The target is a WG repeat-containing protein from Sphingobacteriaceae.

Target sequence: MAFKDTLKNESGYINKDGDTVILAGKYLFCFTDTFRTFAIVNKKKFGFVAINRNEDVLYQIFTYDNGPDYAADGLFRIIKNNKMGYADPLTGEIKIEPKFSCAFPFEAGRAKVSTNCEIKTIGEHRIWLSNNWFYINKQGLKLKL

Starting binder sequence: QFFEELSEDAYEMMQIFMFFFRQYRRLRRRGGLSRARRRRLRRIRRQLRSIFRQMDRRYGMSEEFRDYYYRFLFEQ

Co-folded model of the target and the binder:
Amino acid sequence: MAFKDTLKNESGYINKDGDTVILAGKYLFCFTDTFRTFAIVNKKKFGFVAINRNEDVLYQIFTYDNGPDYAADGLFRIIKNNKMGYADPLTGEIKIEPKFSCAFPFEAGRAKVSTNCEIKTIGEHRIWLSNNWFYINKQGLKLKL
Amino acid sequence: QFFEELSEDAYEMMQIFMFFFRQYRRLRRRGGLSRARRRRLRRIRRQLRSIFRQMDRRYGMSEEFRDYYYRFLFEQ
């Protein structure tokens, strides 16, 4: 278990004994307060990413309102290999493998997704356009709605 | 102009700051703060103070930017 380290007004992680886990300043910003096995950090050029204790980048976090995505129904949206999926914000475990072009947050146990969508910028807004929207459950299985 | 040094990093840090600042403002506007909400406000304020100092050290805040946000974060 590691805790935020803000030495010299930088951002990193130290353990309870004061040993460095992530050197302060290595990432632009360390978002996660307590680093157990998974942390969200802002990595230059890559934005918000999930890392493990070996500092492997596991996936990118979907950006919502200029920050990392919210947990909705216990899942948040992730990006890997330019596809969207969902992960557990507590453990970092991928729950729905990235395979969608566009994915909405879960609501009432369901999420609207598409494997073929296009992103258009209209004025200040980004809009997802697709002729193939469908709903999935929290296991990623297509619903008949 | 917010910083003496304008860079992709400075812009990204500003966006992170504004993300937390919007949450802070939203929570502060609501009356009748619960214990849990008060704890969340203190945590967000600590994060904002940390980011504020990081931005100033790294990029050099303009006097207007520093003066405006300093009051919200350190004088309340």

Every structure and binding outcome here comes from prediction rather than from measurement.

## Variant 1: Arg43→Asn and Ile51→Met

If you tried Arg43→Asn with Ile51→Met in the binder, what outcome for binding would you anticipate?

Result: Essentially no predicted change, so the starting design remains the baseline, the best design so far, on which each variant is built. Both positions lie in the binder's second helix. Arg43 only grazes target Asp33, and Asn43 has no lasting contact. Met51 rests on target Phe29 as Ile51 does, keeping a hydrophobic side chain against that ring.

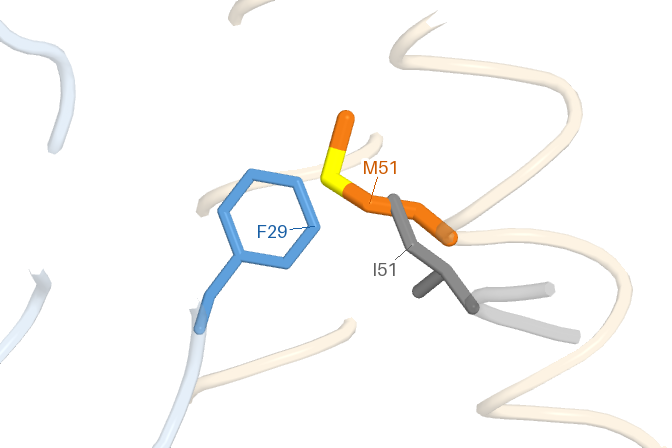
Ile51→Met beside target Phe29, with the old side chain in gray, the new one in orange and target residues in blue. Throughout, dashed lines are the polar contacts of just the one model drawn; the description keeps to bonds found in a majority of the models.

## Variant 2: Gln15→Tyr

Compared with the baseline, does Gln15→Tyr improve predicted binding?

Result: No, it is on a par, and Gln15 stays. Glutamine and tyrosine at this first-helix position both lie against target Asn66, and the larger ring finds no additional partner.

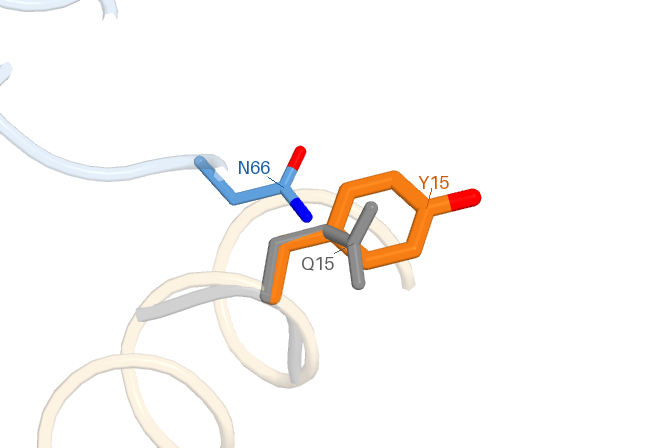
Gln15→Tyr beside target Asn66.

## Variant 3: Arg43→Asn

Is Arg43→Asn alone expected to make a poorer binder than the baseline?

Result: No, an equivalent one, and the baseline stands. The faint contact with target Asp33 disappears, while binder Gln15 gains a hydrogen bond to target Asn66. Position 43 appears to contribute little in this pose.

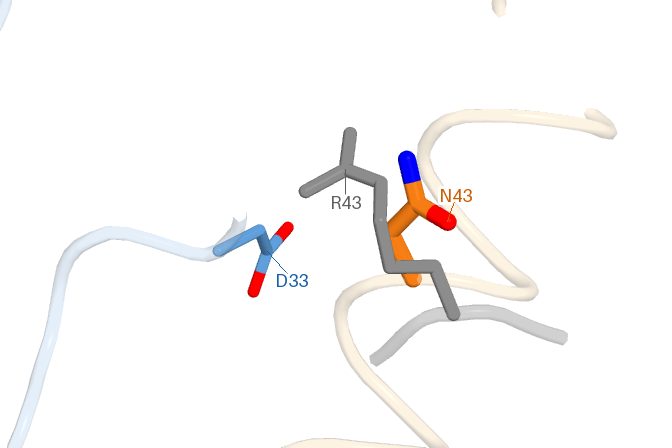
Arg43→Asn near target Asp33.

## Variant 4: Gln54→His

Should I prioritize Gln54→His when choosing which binders to make?

Result: Yes, predicted binding rises sharply, and this becomes the baseline. Gln54, in the second helix, lies against target Asn9 and Glu10. His54 keeps Glu10 and reaches target Phe29, plausibly because its compact polar ring suits a spot between an acid and an aromatic side chain.

The effect spreads along the interface. Binder Ile16 and Ile51 now meet target Phe31, and binder Ser50 hydrogen-bonds to target Lys4. In exchange, binder Ile16 leaves target Asn42 and binder Arg57 leaves target Lys8.

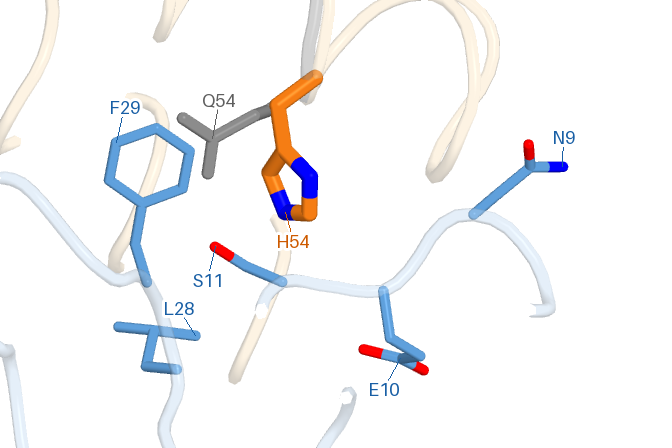
Gln54→His among target Asn9, Glu10, Ser11, Leu28 and Phe29, with the old binder laid onto the new pose.

## Variant 5: Phe19→Glu

How does Phe19→Glu affect the computed thermodynamic favourability of binding?

Result: It drops steeply, and Phe19 stays. From the first helix, this ring covers the target loop running from Tyr64 to Pro68. With glutamate, no reliable bound arrangement emerges. Losing the flat ring and bringing a negative charge near target Asp65 could both contribute.

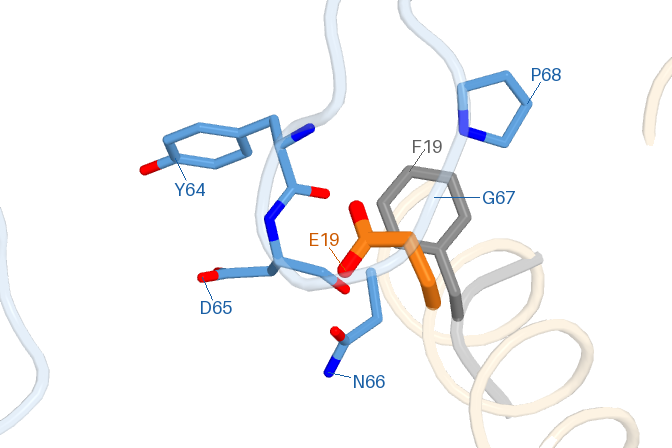
Phe19→Glu at the target loop from Tyr64 to Pro68.

## Variant 6: Phe19→Tyr and Arg46→Ile

Is Phe19→Tyr with Arg46→Ile a predicted improvement over the baseline?

Result: No, it is a step backward, and neither replacement is kept. Tyr19 retains target Asn66, Gly67 and Pro68 and adds Phe31, but gives up Tyr64 and Asp65. In the second helix, Ile46 cannot form the salt bridge that Arg46 makes with target Asp33. Binder Gln47 also loses target Phe31. Either replacement could account for the decline.

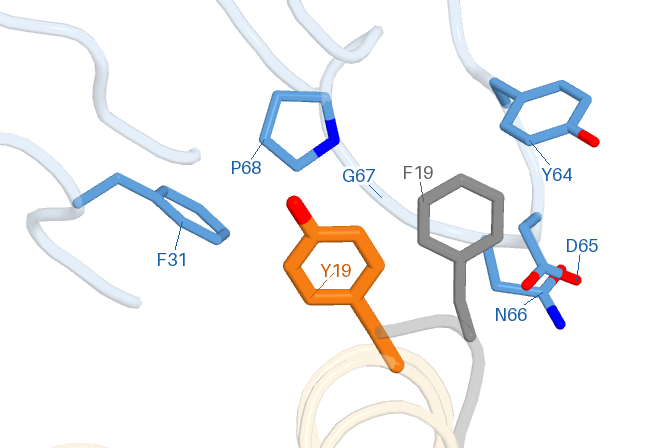
Phe19→Tyr with target Phe31 and the loop from Tyr64 to Pro68.

## Variant 7: Ile51→Leu

What would you anticipate for binding if you tried Ile51→Leu?

Result: A large predicted decline, so Ile51 stays. In this baseline it touches both target Phe29 and Phe31. Leu51 reaches only Phe29, and binder Gln47 stops packing against Phe31 too. Leucine is the same size but branches farther from the backbone, so shape may matter here as well as hydrophobicity.

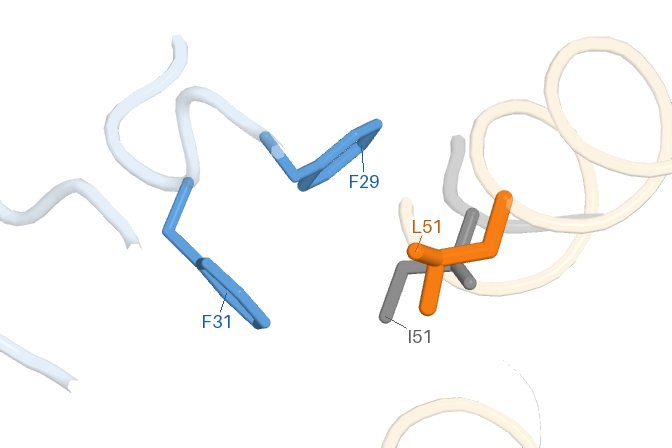
Ile51→Leu beside target Phe29 and Phe31.

## Variant 8: Arg40→Met

Does the Arg40→Met version have better predicted binding than the baseline?

Result: No, it is much worse, and Arg40 stays. This second-helix arginine only brushes target Tyr70, and methionine holds no contact, so the local change does not explain the size of the loss. Farther away, binder Ile16 moves from target Phe31 to Phe29 and Asn42, binder Gln47 loses its packing on Phe31, and binder Phe20 leaves target Pro68.

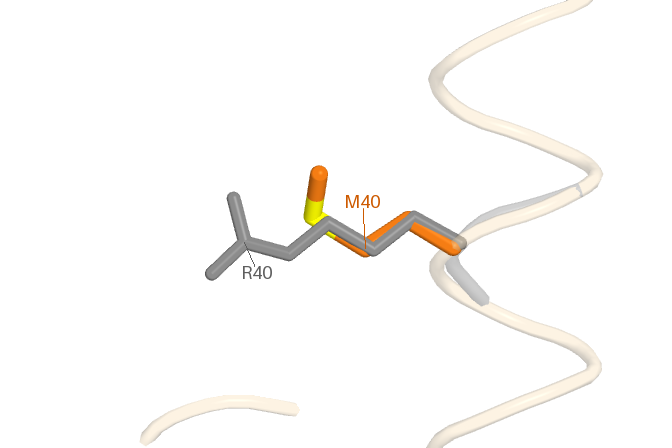
Arg40→Met with the old binder laid onto the new pose and no target residue near enough to draw.

## Variant 9: Phe20→Met and Gln23→Arg

Is the variant with Phe20→Met and Gln23→Arg expected to be a poorer binder?

Result: Yes, far poorer, and the baseline stands. Both positions are in the first helix. Phe20 sits against target Phe31 and Pro68, whereas Met20 meets Asn66 and Gly67 as the binder shifts. Gln23 hardly reaches target Tyr64, while Arg23 forms a salt bridge with target Asp65, as binder Arg40 now does too.

Meanwhile, binder Phe19 loses target Gly67 and Pro68. The new charge pairs seem not to repay the lost packing, though the two replacements cannot be judged separately.

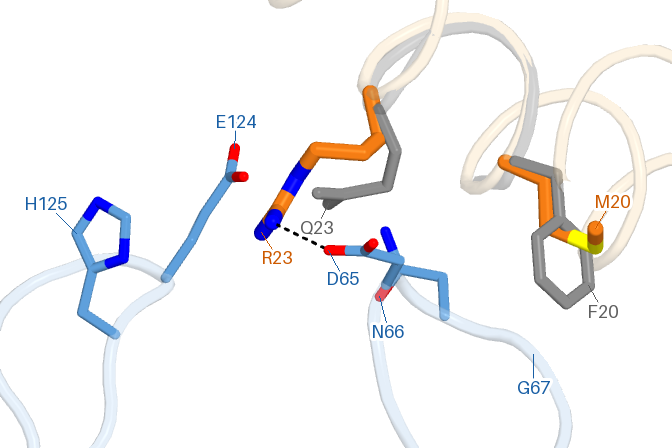
Phe20→Met and Gln23→Arg with target Asp65, Asn66, Gly67, Glu124 and His125, the old binder laid onto the new pose.

## Variant 10: Phe19→His and Phe20→Ile

Should I give priority to Phe19→His with Phe20→Ile?

Result: No, predicted binding falls sharply, and the pair is dropped. His19 covers most of the same target loop as Phe19, missing only Asn66. The smaller Ile20 keeps target Phe31 but no longer reaches Pro68. Binder Ile51 also leaves target Phe31, and binder His54 leaves target Glu10, although new hydrogen bonds form elsewhere. This pair alone cannot show which replacement is responsible.

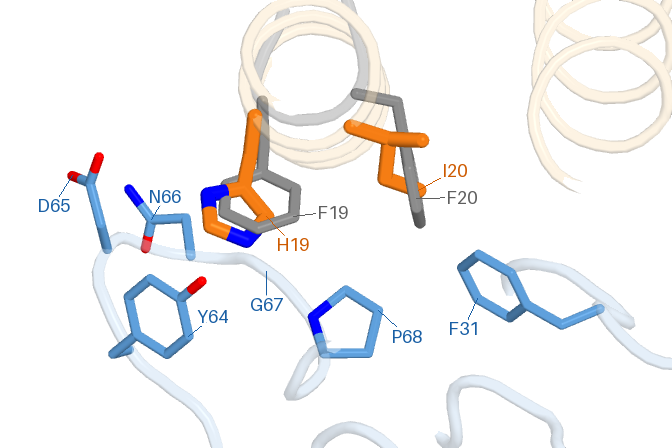
Phe19→His and Phe20→Ile with target Phe31 and the loop from Tyr64 to Pro68.

## Variant 11: Gln15→Thr and His54→Tyr

What do Gln15→Thr and His54→Tyr together do to the computed favourability of binding?

Result: It goes down a long way, and neither is kept. Thr15 packs against target Asn66, which Gln15 only skims in this baseline. Tyr54 meets target Asn9 and Glu10 but misses Phe29. The binder shifts, taking its Met13 off target Phe29, its Ile16 off Phe31 and its Phe20 off Pro68. The bulkier ring at 54 is a plausible cause, but it is not tested alone.

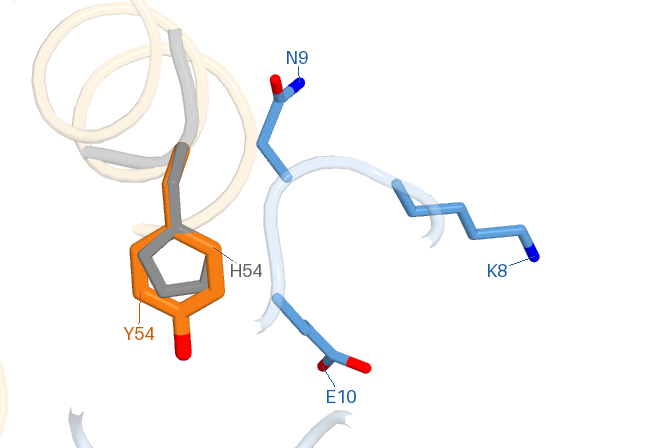
His54→Tyr near target Lys8, Asn9 and Glu10, with the old binder laid onto the new pose.

## Variant 12: Ile51→Met and His54→Gln

Is Ile51→Met with His54→Gln expected to improve on the baseline?

Result: No, it is a long step backward, and the baseline stands. Ile51 and His54 together cover target Phe29, Phe31 and Glu10, and without them the prediction finds no dependable pose. Returning to glutamine undoes the gain of variant 4, which may be explanation enough, since Met51 was tolerated alongside Gln54 in variant 1.

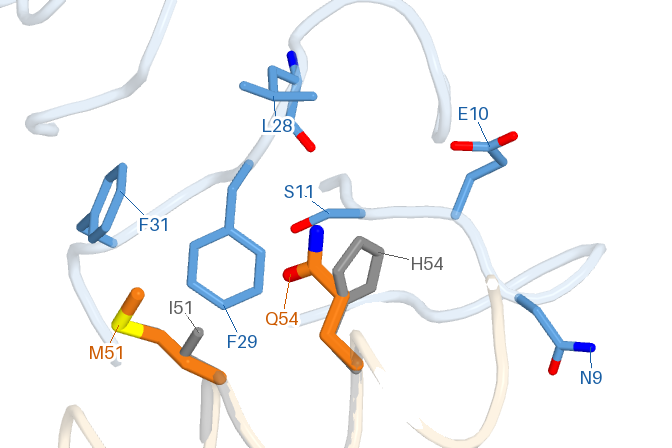
His54→Gln and Ile51→Met near target Glu10, Phe29 and Phe31, with the variant laid onto the earlier pose.

## Variant 13: Asp9→Asn and Ser50→Ile

If you tried Asp9→Asn with Ser50→Ile, how would you expect binding to fare?

Result: A large predicted decline, with no trustworthy pose, so both are dropped. Asp9, in the first helix, touches target Leu28 and forms a salt bridge with Lys44. Ser50, in the second, hydrogen-bonds to target Lys4. The replacements remove the charge from one and the hydroxyl from the other, and either loss could matter.

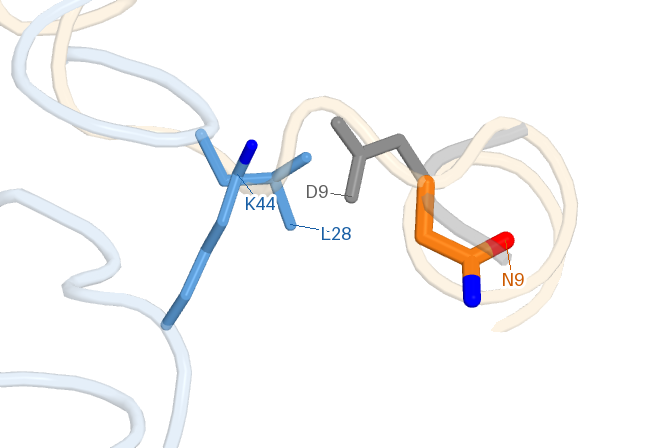
Asp9→Asn near target Leu28 and Lys44, with the variant laid onto the earlier pose.

## Variant 14: Arg58→Leu

Against the baseline, does Arg58→Leu improve predicted binding?

Result: No, it declines greatly, and Arg58 stays. From the second helix, the arginine lies along target Asn9 and Glu10 and forms a salt bridge with Glu10. With leucine, the binder cannot be placed with confidence. This polar target loop probably needs the reach and positive charge that leucine lacks.

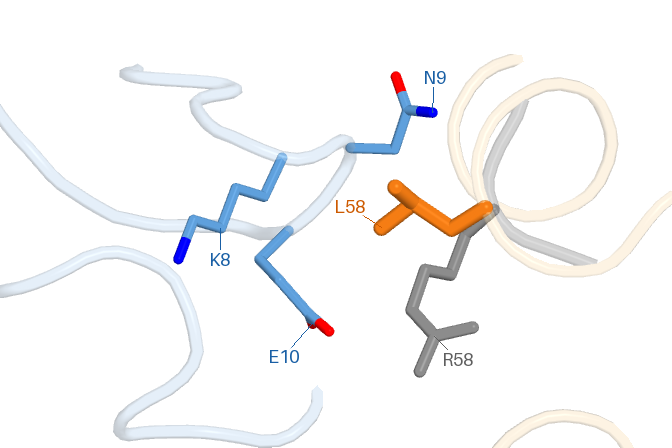
Arg58→Leu near target Lys8, Asn9 and Glu10, with the variant laid onto the earlier pose.

## Variant 15: His54→Phe

Is the His54→Phe variant predicted to be a poorer binder than the baseline?

Result: Yes, much poorer, and His54 stays. Like glutamine and tyrosine, phenylalanine settles against target Asn9 and Glu10 and misses Phe29. The binder shifts, its Gln47 losing target Phe31 and its Phe20 losing target Pro68. An aromatic ring alone appears insufficient, which points to histidine's smaller size or its ring nitrogens.

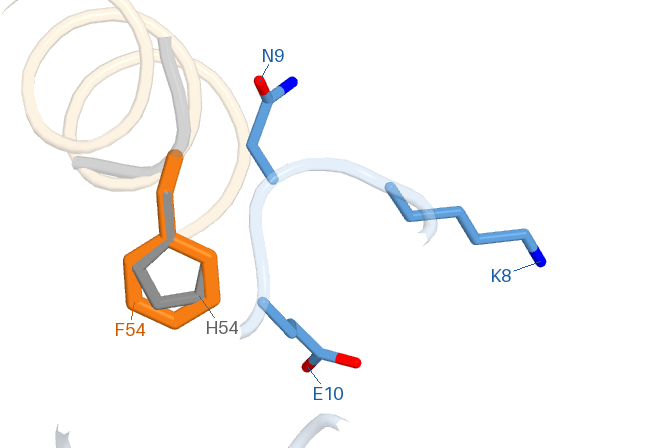
His54→Phe near target Lys8, Asn9 and Glu10, with the old binder laid onto the new pose.

## Variant 16: Arg46→Lys

Should I move Arg46→Lys up my list of binders to make?

Result: There is no particular reason to, as predicted binding is about unchanged, and Arg46 stays. Lysine preserves the salt bridge with target Asp33, suggesting that either positive side chain serves.

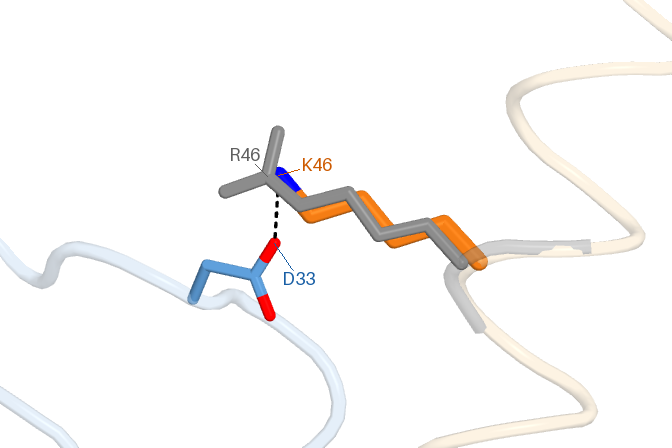
Arg46→Lys beside target Asp33.

## Variant 17: Phe19→His and Arg43→Asn

How is the computed favourability of binding affected by Phe19→His with Arg43→Asn?

Result: It goes up, and both replacements enter the baseline. His19 covers the target loop from Tyr64 to Pro68 as Phe19 does, and adds hydrogen bonds to the backbone of Tyr64, Asp65 and Pro68, which a phenyl ring cannot make. Binder Glu12 regains a hydrogen bond to target Asn42, while binder Ile51 loses target Phe31.

Position 43 has no lasting contact before or after, and Arg43→Asn was neutral in the starting design. His19 is therefore the likelier source of the gain, though it is not tested alone. Its poor showing in variant 10 may then reflect the loss of Phe20.

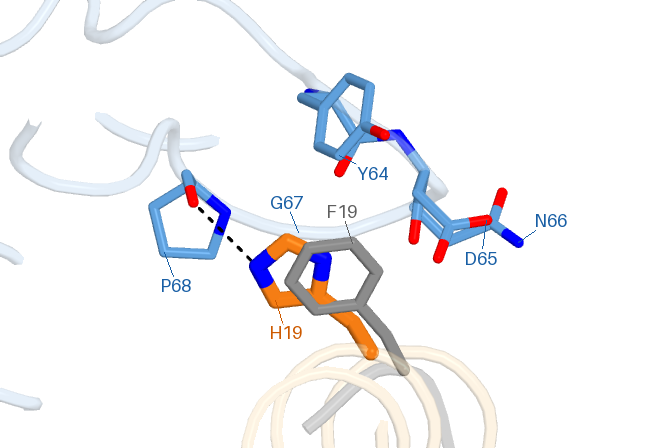
Phe19→His at the target loop from Tyr64 to Pro68.

## Variant 18: His19→Arg

Is His19→Arg a predicted improvement over the baseline?

Result: No, it is a major step backward, and His19 stays. Arg19 touches only target Asn66, giving up the backbone hydrogen bonds and the rest of the loop, and it forms no salt bridge with nearby Asp65. Binder Ile16 also leaves target Phe31. The loop seems to suit a compact ring better than a long charged chain.

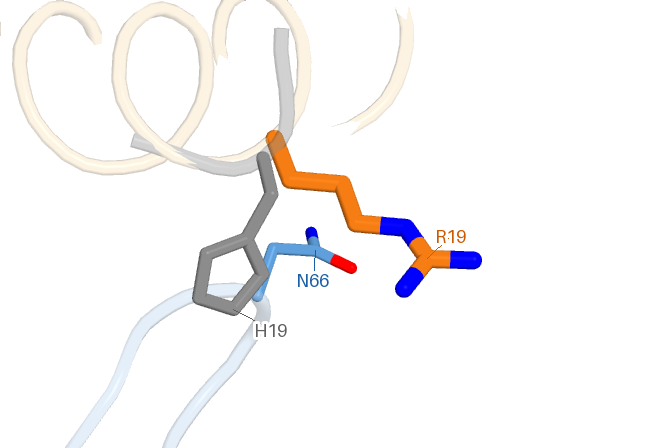
His19→Arg beside target Asn66, with the old binder laid onto the new pose.

## Variant 19: Ile51→Ser

What outcome for binding would you anticipate from Ile51→Ser?

Result: A large predicted decline, and Ile51 stays. Isoleucine rests on target Phe29, whereas serine yields no reliable complex. It is probably too small and polar to cover that aromatic surface.

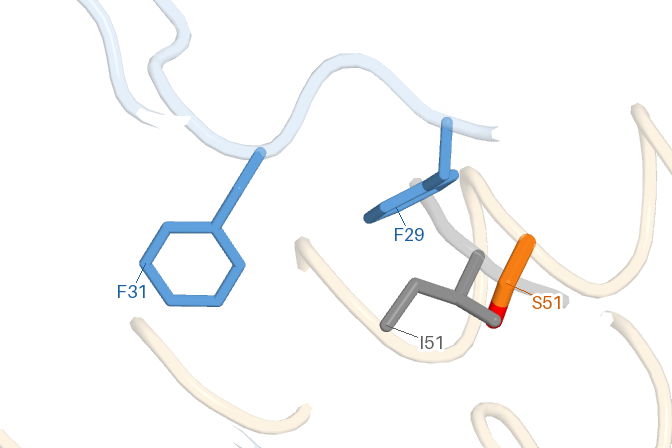
Ile51→Ser near target Phe29 and Phe31.

## The final design

The best design overall is variant 17, which carries Phe19→His, Arg43→Asn and Gln54→His. Its predicted binding is far better than that of the starting design, and its interface is modelled with confidence.

Final binder sequence: QFFEELSEDAYEMMQIFMHFFRQYRRLRRRGGLSRARRRRLRNIRRQLRSIFRHMDRRYGMSEEFRDYYYRFLFEQ

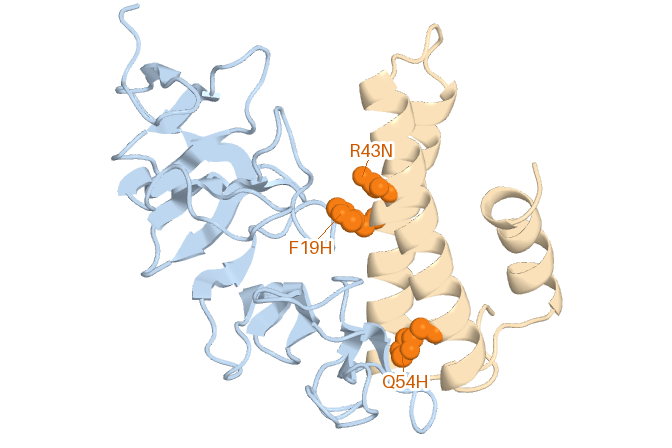
The whole final complex, with the target in pale blue, the binder in pale orange and the side chains that differ from the start as orange spheres.

## What this target wants from a binder

The predictions favor hydrophobic cover over target Leu28, Phe29, Phe31, Phe48 and Pro68, supplied by binder Met13, Ile16, Phe20 and Ile51, with binder Gln47 also meeting Phe31. At 51 they favor isoleucine over leucine or serine, while methionine is tolerated only in the starting design's setting. Both variants that replace Phe20 fare badly, though each carries a second replacement.

They also favor two histidines. Binder His54 spans target Glu10 and Phe29, which glutamine, phenylalanine and tyrosine do not. Binder His19, with Phe20 beside it, packs against the target's Tyr64 to Pro68 loop and hydrogen-bonds to its backbone. Glutamate and arginine are best avoided at 19.

Around this core, the models favor complementary charges: arginine at binder position 58 for target Glu10, and arginine or lysine at 46 for target Asp33. Binder Asp9 and Ser50, which meet target Lys44 and Lys4, are worth keeping, though they are tested only together. Binder Arg22 pairs with target Asp65 but is never varied.

Binder positions 15 and 43 appear more forgiving. Sparse contact is no guarantee of freedom, however, since Arg40→Met causes a large predicted loss from the very edge of the interface.